# Fitting a nanobody to a charged helical surface

How can a binder grip a surface where small nonpolar patches lie among glutamates and lysines? Covering nonpolar atoms pays, but burying a charge without a partner costs. That is the problem posed by our target, a bacterial RNA polymerase alpha subunit C-terminal domain-containing protein.

Target: MKQSPKRTLRSCEKDHQYYKSSDCPVCPVCESERKPLQGFLSLLSAPARRVLENKEITTLEKLAEYSEKELLALHGLGKSSIPKLLSALEKENLAFKKEYE

Starting nanobody: QVQLQESGGGLVQAGGSLTLSCAVSGLISSIKTVGWFRQAPGKEREFVAAILVNYGTTYYTDSVKGRFTISRDNAKNTVFLQMNSLKPEDTAVYYCAASREYLVNRPTNANAYDYWGQGTQVTVSS

Predicted starting complex, target first:
């Protein structure tokens, strides 16, 4: 007899509790909380966005803790992303961290 | 400490082409945006085009899109404005301008440019 799919209670790293009927590892609460994207992250290609998300650079205040040079050194963040990030910072009266201080 | 020198202006027939050059000298490492503005007789100076030096991002006023191209030769520290399909309305003095800031949100704001050239006359006859 084939069992009906049974949802199992799971917890993610952020202590969201949810039921899943598949092996998909994606927490639906975390996925919902990621959408809509933060404003400046929506300006980037998906690879560039993932680079910043992996470093937890998901707010403009956190972004401002990095210099232009440090951001260019991030593997996978394309040069074309920098003007977009600078535009977003400037609209909030922020800037990249100064270099060679 | 930055000097800008325009060249390439002149008289051209409608439909023709000209290339303007802006040679940047002095403390060129400080320059992050180079732009072109123009002023026709009796009119206010208006933005034409700009380029971000290290990133190559370009901006154009609507009336020149598809006809003008701004570019940069890093080896010669020269910025070019290729003007094609010229119209009598393009007649103006063209000025090169440079900023020590990346003007990502305000490339059209003349007050954001720190250095200005002397201007070169472009006259398009009908």
């Amino acid at each position: 007899m084939k069992q009906s799919p049974k949802r199992t209670l799971r917890s993610c790293e952020k202590d969201h509790q949810y039921y899943k009927s598949s092996d998909c590892p994606v927490c639906p609460v975390c996925e919902s909380e990621r959408k809509p994207l933060q404003g400046f992250l929506s300006l980037l290609s998906a690879p560039a966005r993932r680079v910043l998300e992996n470093k937890e650079i998901t707010t403009l205040e956190k972004l401002a803790e990095y210099s232009e040079k440090e951001l260019l050194a991030l593997h996978g963040l394309g040069k074309s992303s920098i003007p977009k990030l600078l535009s977003a910072l400037e609209k909030e009266n922020l800037a990249f961290k100064k270099e060679y201080e | 400490q930055v000097q800008l020198q325009e060249s390439g202006g002149g008289l051209v027939q409608a439909g023709g082409s000209l290339t303007l050059s802006c040679a940047v000298s002095g403390l060129i490492s400080s320059i992050k945006t180079v732009g072109w503005f123009r002023q026709a007789p009796g009119k206010e100076r208006e933005f034409v085009a700009a380029i971000l030096v290290n990133y190559g991002t370009t901006y154009y006023t609507d009336s020149v899109k598809g006809r003008f191209t701004i570019s940069r030769d890093n080896a010669k520290n020269t910025v070019f404005l290729q003007m094609n399909s010229l119209k009598p309305e393009d007649t103006a003095v063209y000025y090169c301008a440079a900023s020590r800031e990346y003007l990502v949100n305000r490339p059209t704001n003349a007050n954001a440019y720190d250095y200005w050239g002397q201007g070169t006359q472009v006259t398009v006859s009908s």

Numbering is sequential along each chain, not an antibody scheme. Every structure and outcome here is a computational prediction, untested by experiment. Each round mutates the nanobody and compares it with the working design, the best so far.

## Round 1: Y102D

Tyr102, in CDR3, rests against target Leu86. Can aspartate take its place?

Prediction: The calculation disfavors it, and the binder has no reliable placement. A short, charged side chain probably covers leucine poorly.

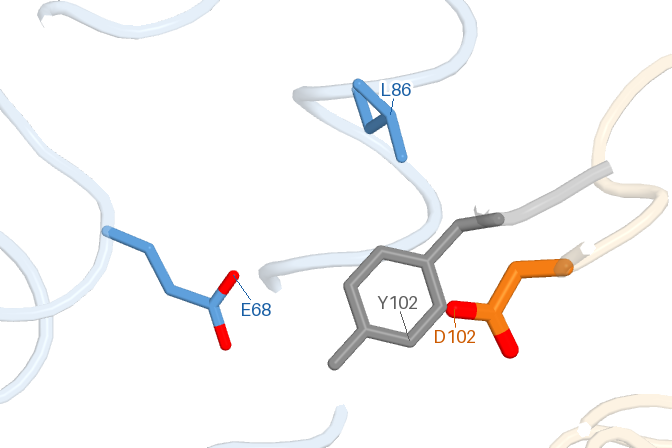
Y102D near target Glu68 and Leu86, with the old side chain gray, the new orange and the target blue. In every panel, a dashed line is a polar contact in that particular model; a bond that most other predictions lack is treated as absent in the text.

## Round 2: N54H, T57V, Y102R

In CDR2, Asn54 has a backbone hydrogen bond with target Lys79, and Thr57 grazes target Pro83. What if both change while Tyr102 becomes arginine?

Prediction: This variant is disfavored, its position uncertain. Losing the Tyr102 ring may matter again, but the mutations cannot be separated.

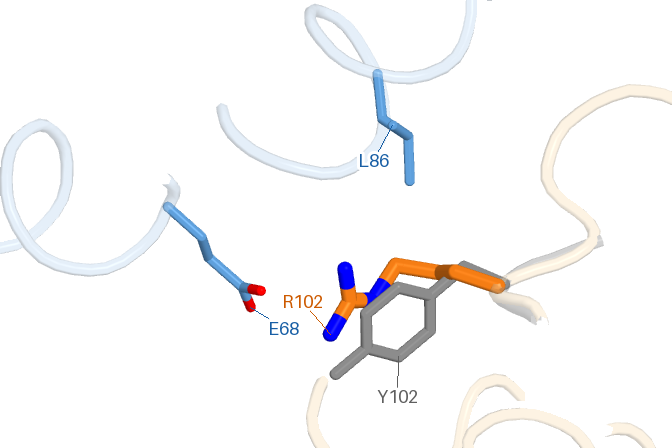
Y102R overlaid on the earlier pose, near target Glu68 and Leu86.

## Round 3: L52P, Y55F, T57I

CDR2's Leu52 and Thr57 meet target Pro83. Tyr55 hydrogen-bonds to target Glu68 and lies against Lys79, Ile82 and Pro83. Does a less polar loop suit them?

Prediction: The trio is disfavored, with no convincing complex. Phenylalanine lacks the hydroxyl for Glu68, and proline may distort the loop.

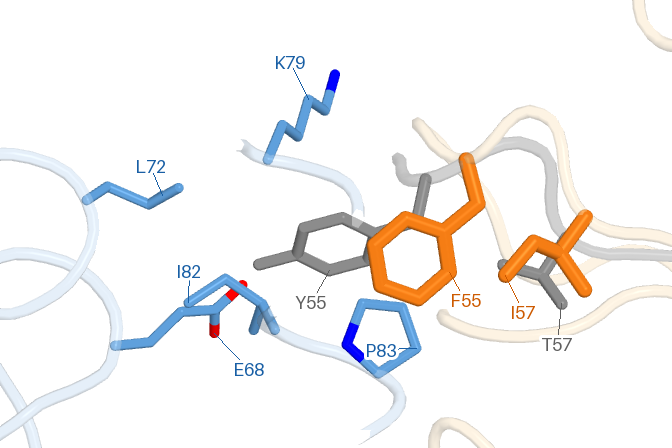
Y55F and T57I overlaid on the earlier pose, near target Glu68, Lys79 and Pro83.

## Round 4: L52V

Leu52 touches target Pro83. Will the shorter valine do?

Prediction: Valine is disfavored, and the docking becomes unreliable. Leucine's reach may help support CDR2 against the target.

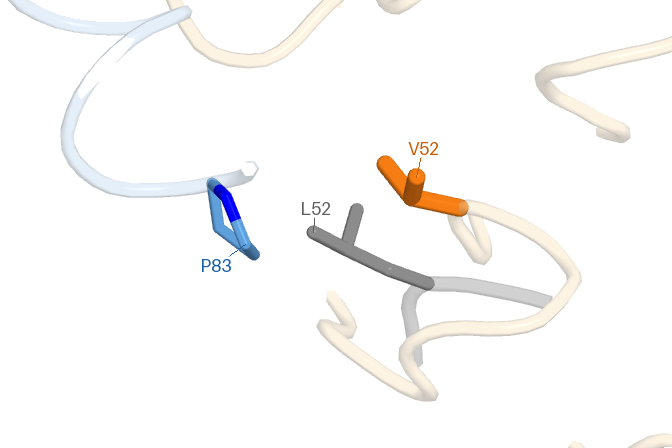
L52V beside target Pro83.

## Round 5: I28T, V104P, N105L

CDR1's Ile28 has no lasting target contact. In CDR3, Val104 covers target Pro83, Leu86 and Ser87, while Asn105 hydrogen-bonds to Ser87 and Glu90 and touches Lys91. What comes of replacing all three?

Prediction: The calculation has no real preference, so the working design stays. Pro104 meets target Leu86, Ser87 and Glu90; Leu105 lies along Ser87, Glu90 and Lys91, with a backbone bond to Glu90. New packing may offset lost hydrogen bonds.

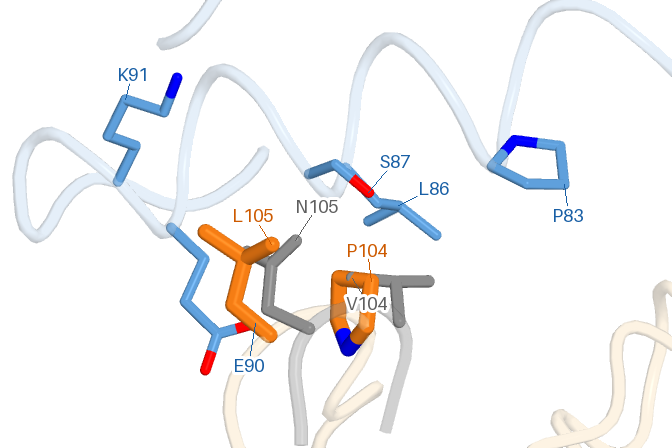
V104P and N105L near target Leu86, Ser87, Glu90 and Lys91.

## Round 6: Y55M, Y102H, N105S

Tyr55 bonds to target Glu68, Tyr102 covers Leu86, and Asn105 bonds to Ser87 and Glu90. Can smaller residues serve?

Prediction: They are disfavored, and no dependable arrangement emerges. Removing both tyrosines plausibly sacrifices too much packing.

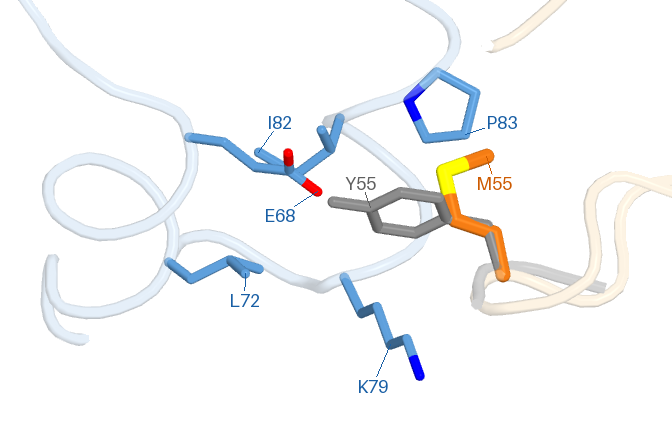
Y55M overlaid on the earlier pose, near target Glu68, Ile82 and Pro83.

## Round 7: P107S

Pro107, in CDR3, makes no steady contact with the target. Does its identity matter?

Prediction: Serine is favored and joins the working design. It makes no steady contact either, but its neighbors shift. Tyr102 reaches target Glu68, and Val104 and Asn105 gain backbone bonds to Glu90, while giving up Pro83 and Ser87 respectively. Removing proline's constraint may let the loop settle differently.

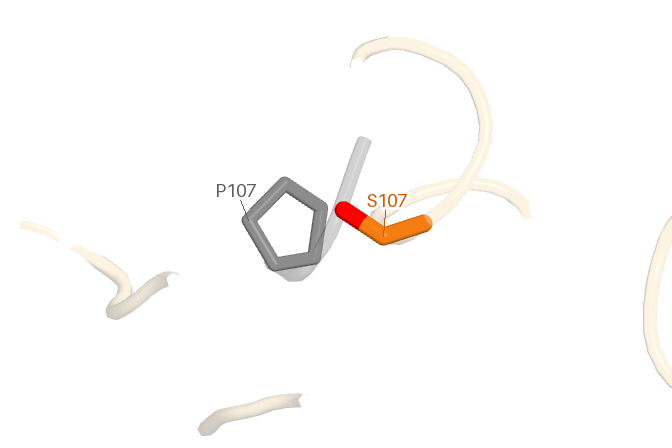
P107S, with no target residue close enough to draw.

## Round 8: I28T, T58A, A112L

Ile28, Thr58 and Ala112, one in each CDR, all lack persistent target contacts. What happens when they change together?

Prediction: The calculation favors the set, and all three are carried forward. None gains a lasting contact, so the interface does not explain the result.

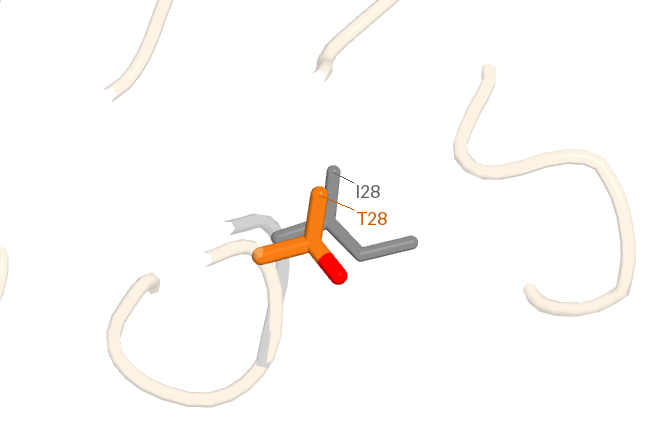
I28T, with no target residue within drawing range.

## Round 9: S29A, Y55K, V104N

CDR1's Ser29 has no regular target partner, Tyr55 bonds to target Glu68, and Val104 covers Leu86 and Ser87. How do alanine, lysine and asparagine compare?

Prediction: They are strongly disfavored, leaving the binding mode unresolved. Lysine could pair with Glu68, but probably cannot reproduce a ring's packing, and nonpolar cover is also lost at 104.

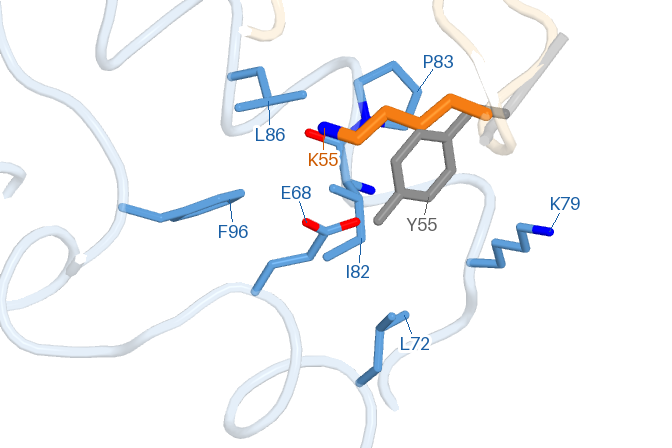
Y55K overlaid on the earlier pose, near target Glu68, Lys79 and Ile82.

## Round 10: N105D

Asn105 touches target Lys91 and has a backbone bond to Glu90. What does a negative charge do here?

Prediction: It is neither favored nor disfavored, and Asn105 stays. Aspartate forms a salt bridge with target Lys91 but sits near Glu90, so attraction and repulsion may cancel.

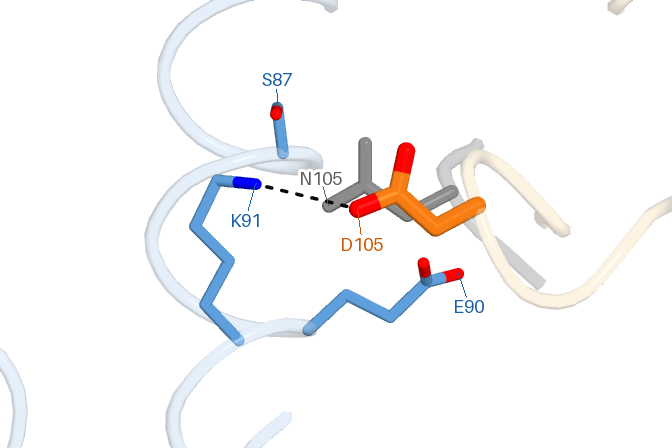
N105D near target Ser87, Glu90 and Lys91.

## Round 11: V104K, N105H, R106H

Val104, Asn105 and Arg106 all have backbone bonds to target Glu90, and Val104 also covers Leu86. Can this CDR3 stretch be rewritten?

Prediction: The rewrite is heavily disfavored, with no trustworthy placement. A charge against Leu86 is one possible cause among several.

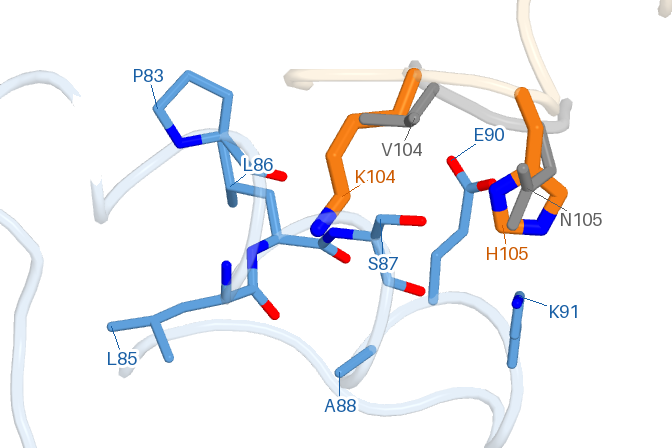
V104K and N105H overlaid on the earlier pose, near target Leu86, Glu90 and Lys91.

## Round 12: T28I, N54R, N105Y

Thr28 has no steady partner, Asn54 has its backbone bond with target Lys79, and Asn105 meets Glu90 and Lys91. What do larger residues bring?

Prediction: This combination is favored and becomes the working design. Arg54 forms a salt bridge with target Glu68, despite nearby Lys79. Tyr105 hydrogen-bonds to target Ser87 and spreads across Ser87, Glu90 and Lys91. Either could explain the gain; Ile28 makes no lasting contact.

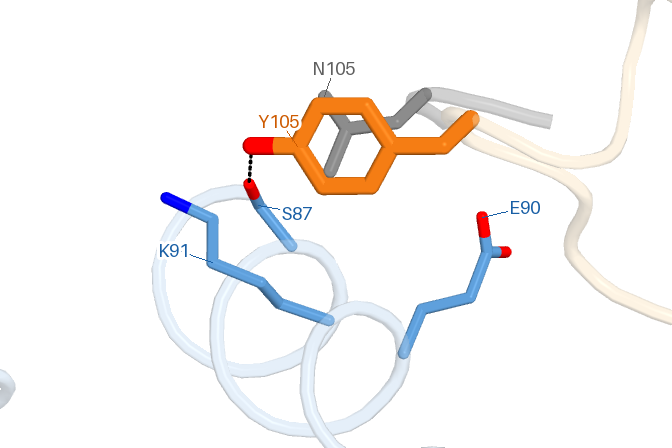
N105Y near target Ser87, Glu90 and Lys91.

## Round 13: Y55D, Y102L, V104I

Tyr55 and Tyr102 now both hydrogen-bond to target Glu68, and Val104 lies on Leu86. Can aspartate and two aliphatic residues substitute?

Prediction: The calculation strongly disfavors them and cannot place the binder securely. Both hydroxyls disappear, and Asp55 may repel Glu68.

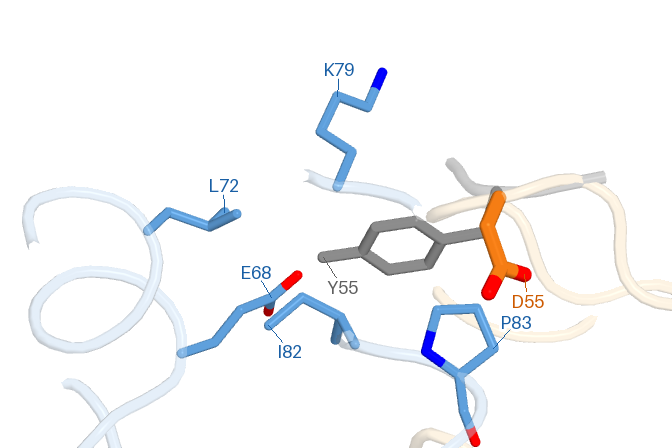
Y55D overlaid on the earlier pose, near target Glu68, Lys79 and Pro83.

## Round 14: V104N

Val104 sits against target Leu86 and Ser87. How does a polar residue of similar size fare on its own?

Prediction: Asparagine is sharply disfavored, and the complex is poorly defined. Burying an amide against leucine probably costs hydrogen bonds to water without replacing them.

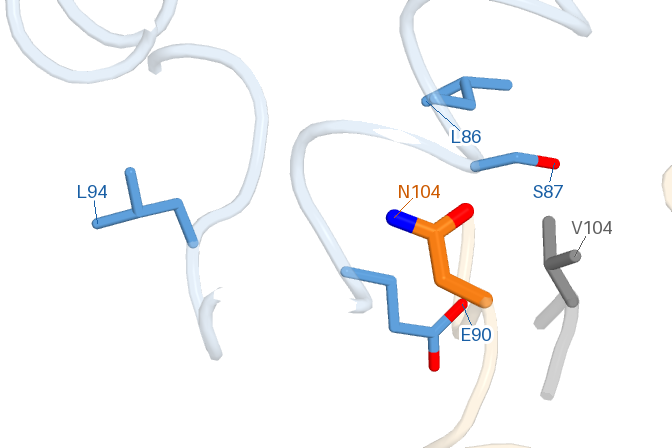
V104N near target Leu86, Ser87 and Glu90.

## Round 15: R54D, A58T, Y105L

Arg54 pairs with target Glu68, Ala58 has no steady contact, and Tyr105 spans target Ser87, Glu90 and Lys91. What follows from changing all three?

Prediction: The variant is disfavored. Asp54 has a backbone bond with target Lys79 but puts like charge near Glu68. Leu105 keeps Lys91 and the Glu90 backbone bond but loses Ser87. Both changes plausibly contribute.

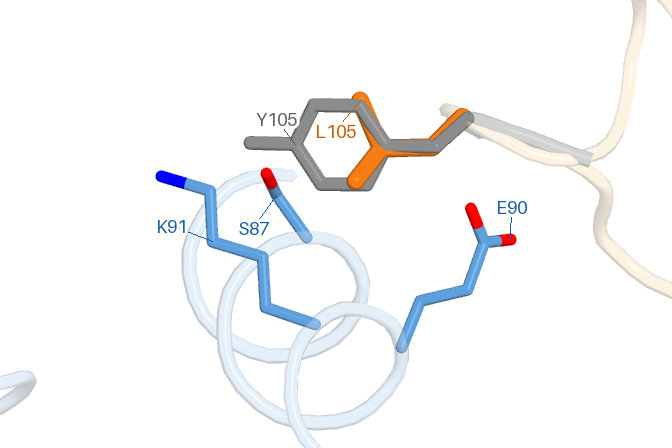
Y105L near target Ser87, Glu90 and Lys91.

## Round 16: Y102H, V104Y, Y105S

Tyr102 and Val104 share target Leu86, while Tyr105 reaches Lys91. What if CDR3's bulk moves to position 104?

Prediction: Strongly disfavored, this variant finds no clear docking position. Tyrosine may crowd valine's niche while its smaller neighbors cover less.

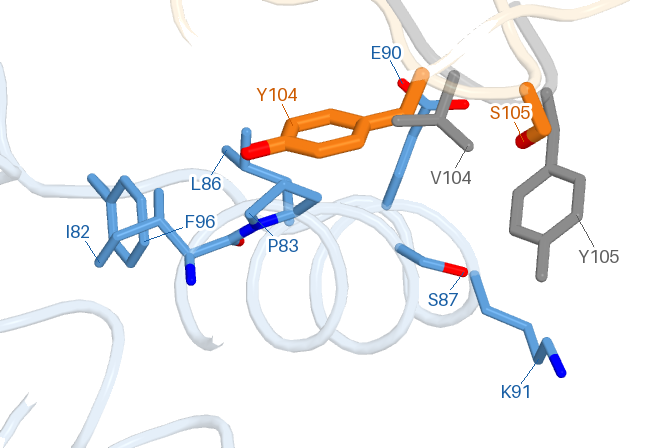
V104Y and Y105S overlaid on the earlier pose, near target Leu86, Ser87 and Glu90.

## Round 17: Y102E

Tyr102 bonds to target Glu68 and covers Leu86. Can glutamate, longer than aspartate, fill the role?

Prediction: The calculation disfavors it by a wide margin, and the placement is doubtful. The ring's packing is presumably lost, with repulsion from Glu68 adding to the cost.

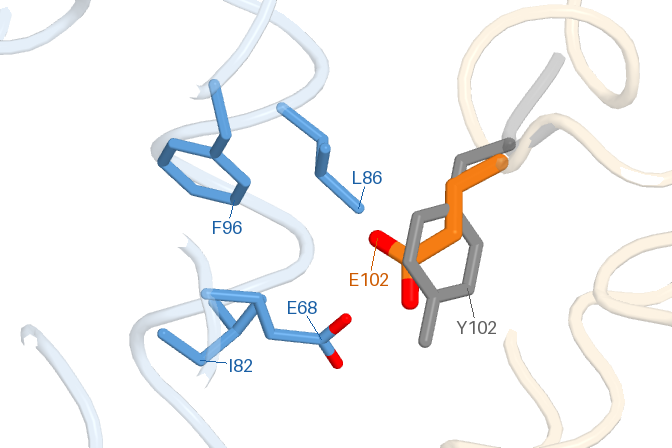
Y102E overlaid on the earlier pose, near target Glu68 and Leu86.

## Round 18: Y55D, V104I, Y105G

Tyr55 contacts target Glu68 and Pro83, Val104 meets Leu86, and Tyr105 bonds to Ser87. What if both rings go and valine grows?

Prediction: This is heavily disfavored, without a credible complex. Lost aromatic packing is a likely cause; isoleucine's own effect remains unknown.

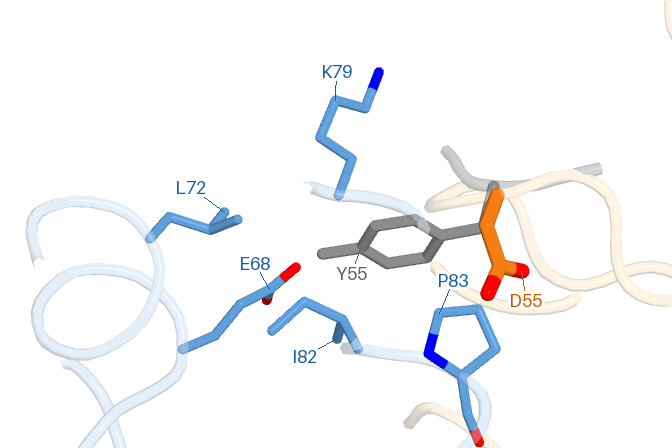
Y55D overlaid on the earlier pose, near target Glu68, Ile82 and Pro83.

## Round 19: Y55R, Y102V, R106N

Tyr55 and Tyr102 bond to target Glu68, and Arg106 has a salt bridge with Glu90. Can arginine, valine and asparagine take over?

Prediction: All three together are strongly disfavored, and the binder's position is unsettled. Arginine's charge apparently cannot offset losing two rings and a salt bridge.

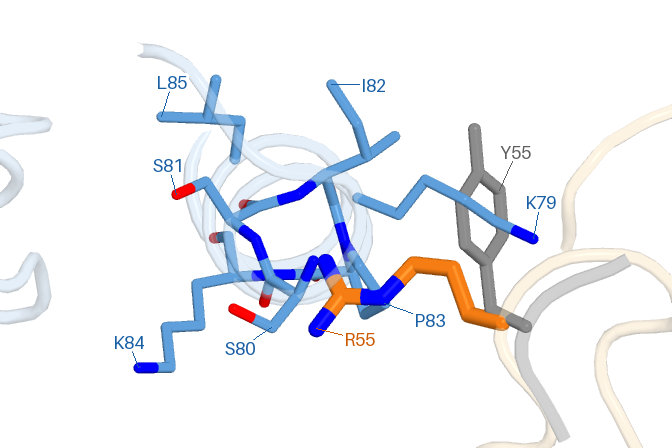
Y55R overlaid on the earlier pose, near target Lys79, Ile82 and Pro83.

## What this target wants

The best design comes from round 12 and carries N54R, T58A, N105Y, P107S and A112L. The calculation strongly favors it over the start, with moderate confidence in its interface.

Final nanobody: QVQLQESGGGLVQAGGSLTLSCAVSGLISSIKTVGWFRQAPGKEREFVAAILVRYGTAYYTDSVKGRFTISRDNAKNTVFLQMNSLKPEDTAVYYCAASREYLVYRSTNANLYDYWGQGTQVTVSS

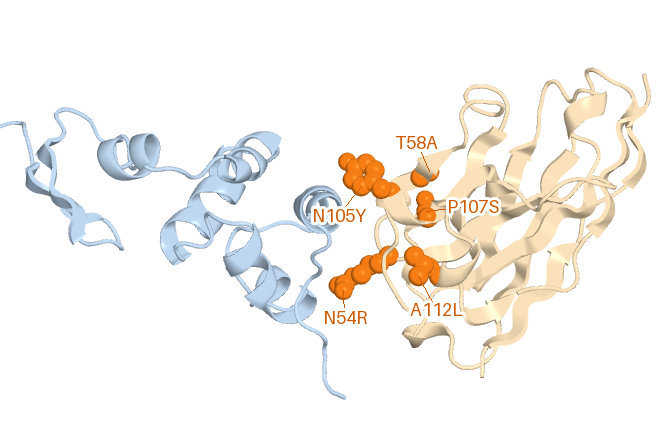
The final complex, target pale blue and binder pale orange, with changed side chains as orange spheres.

The predictions favor tyrosines at binder positions 55 and 102, bonding to target Glu68 while covering the Ile82, Pro83 and Leu86 patch. They favor a compact nonpolar residue at 104, leucine over valine at 52, and serine over proline at 107. Only 52, 102, 104 and 107 among these were changed alone.

Around that core, the favored design pairs Arg54 with target Glu68, Arg106 with Glu90 and Glu101 with Lys98, and lays Tyr105 along Ser87, Glu90 and Lys91. Position 105 appears comparatively tolerant. The predictions argue against giving up the central tyrosines, putting acids beside target Glu68, or pressing polar groups onto Leu86.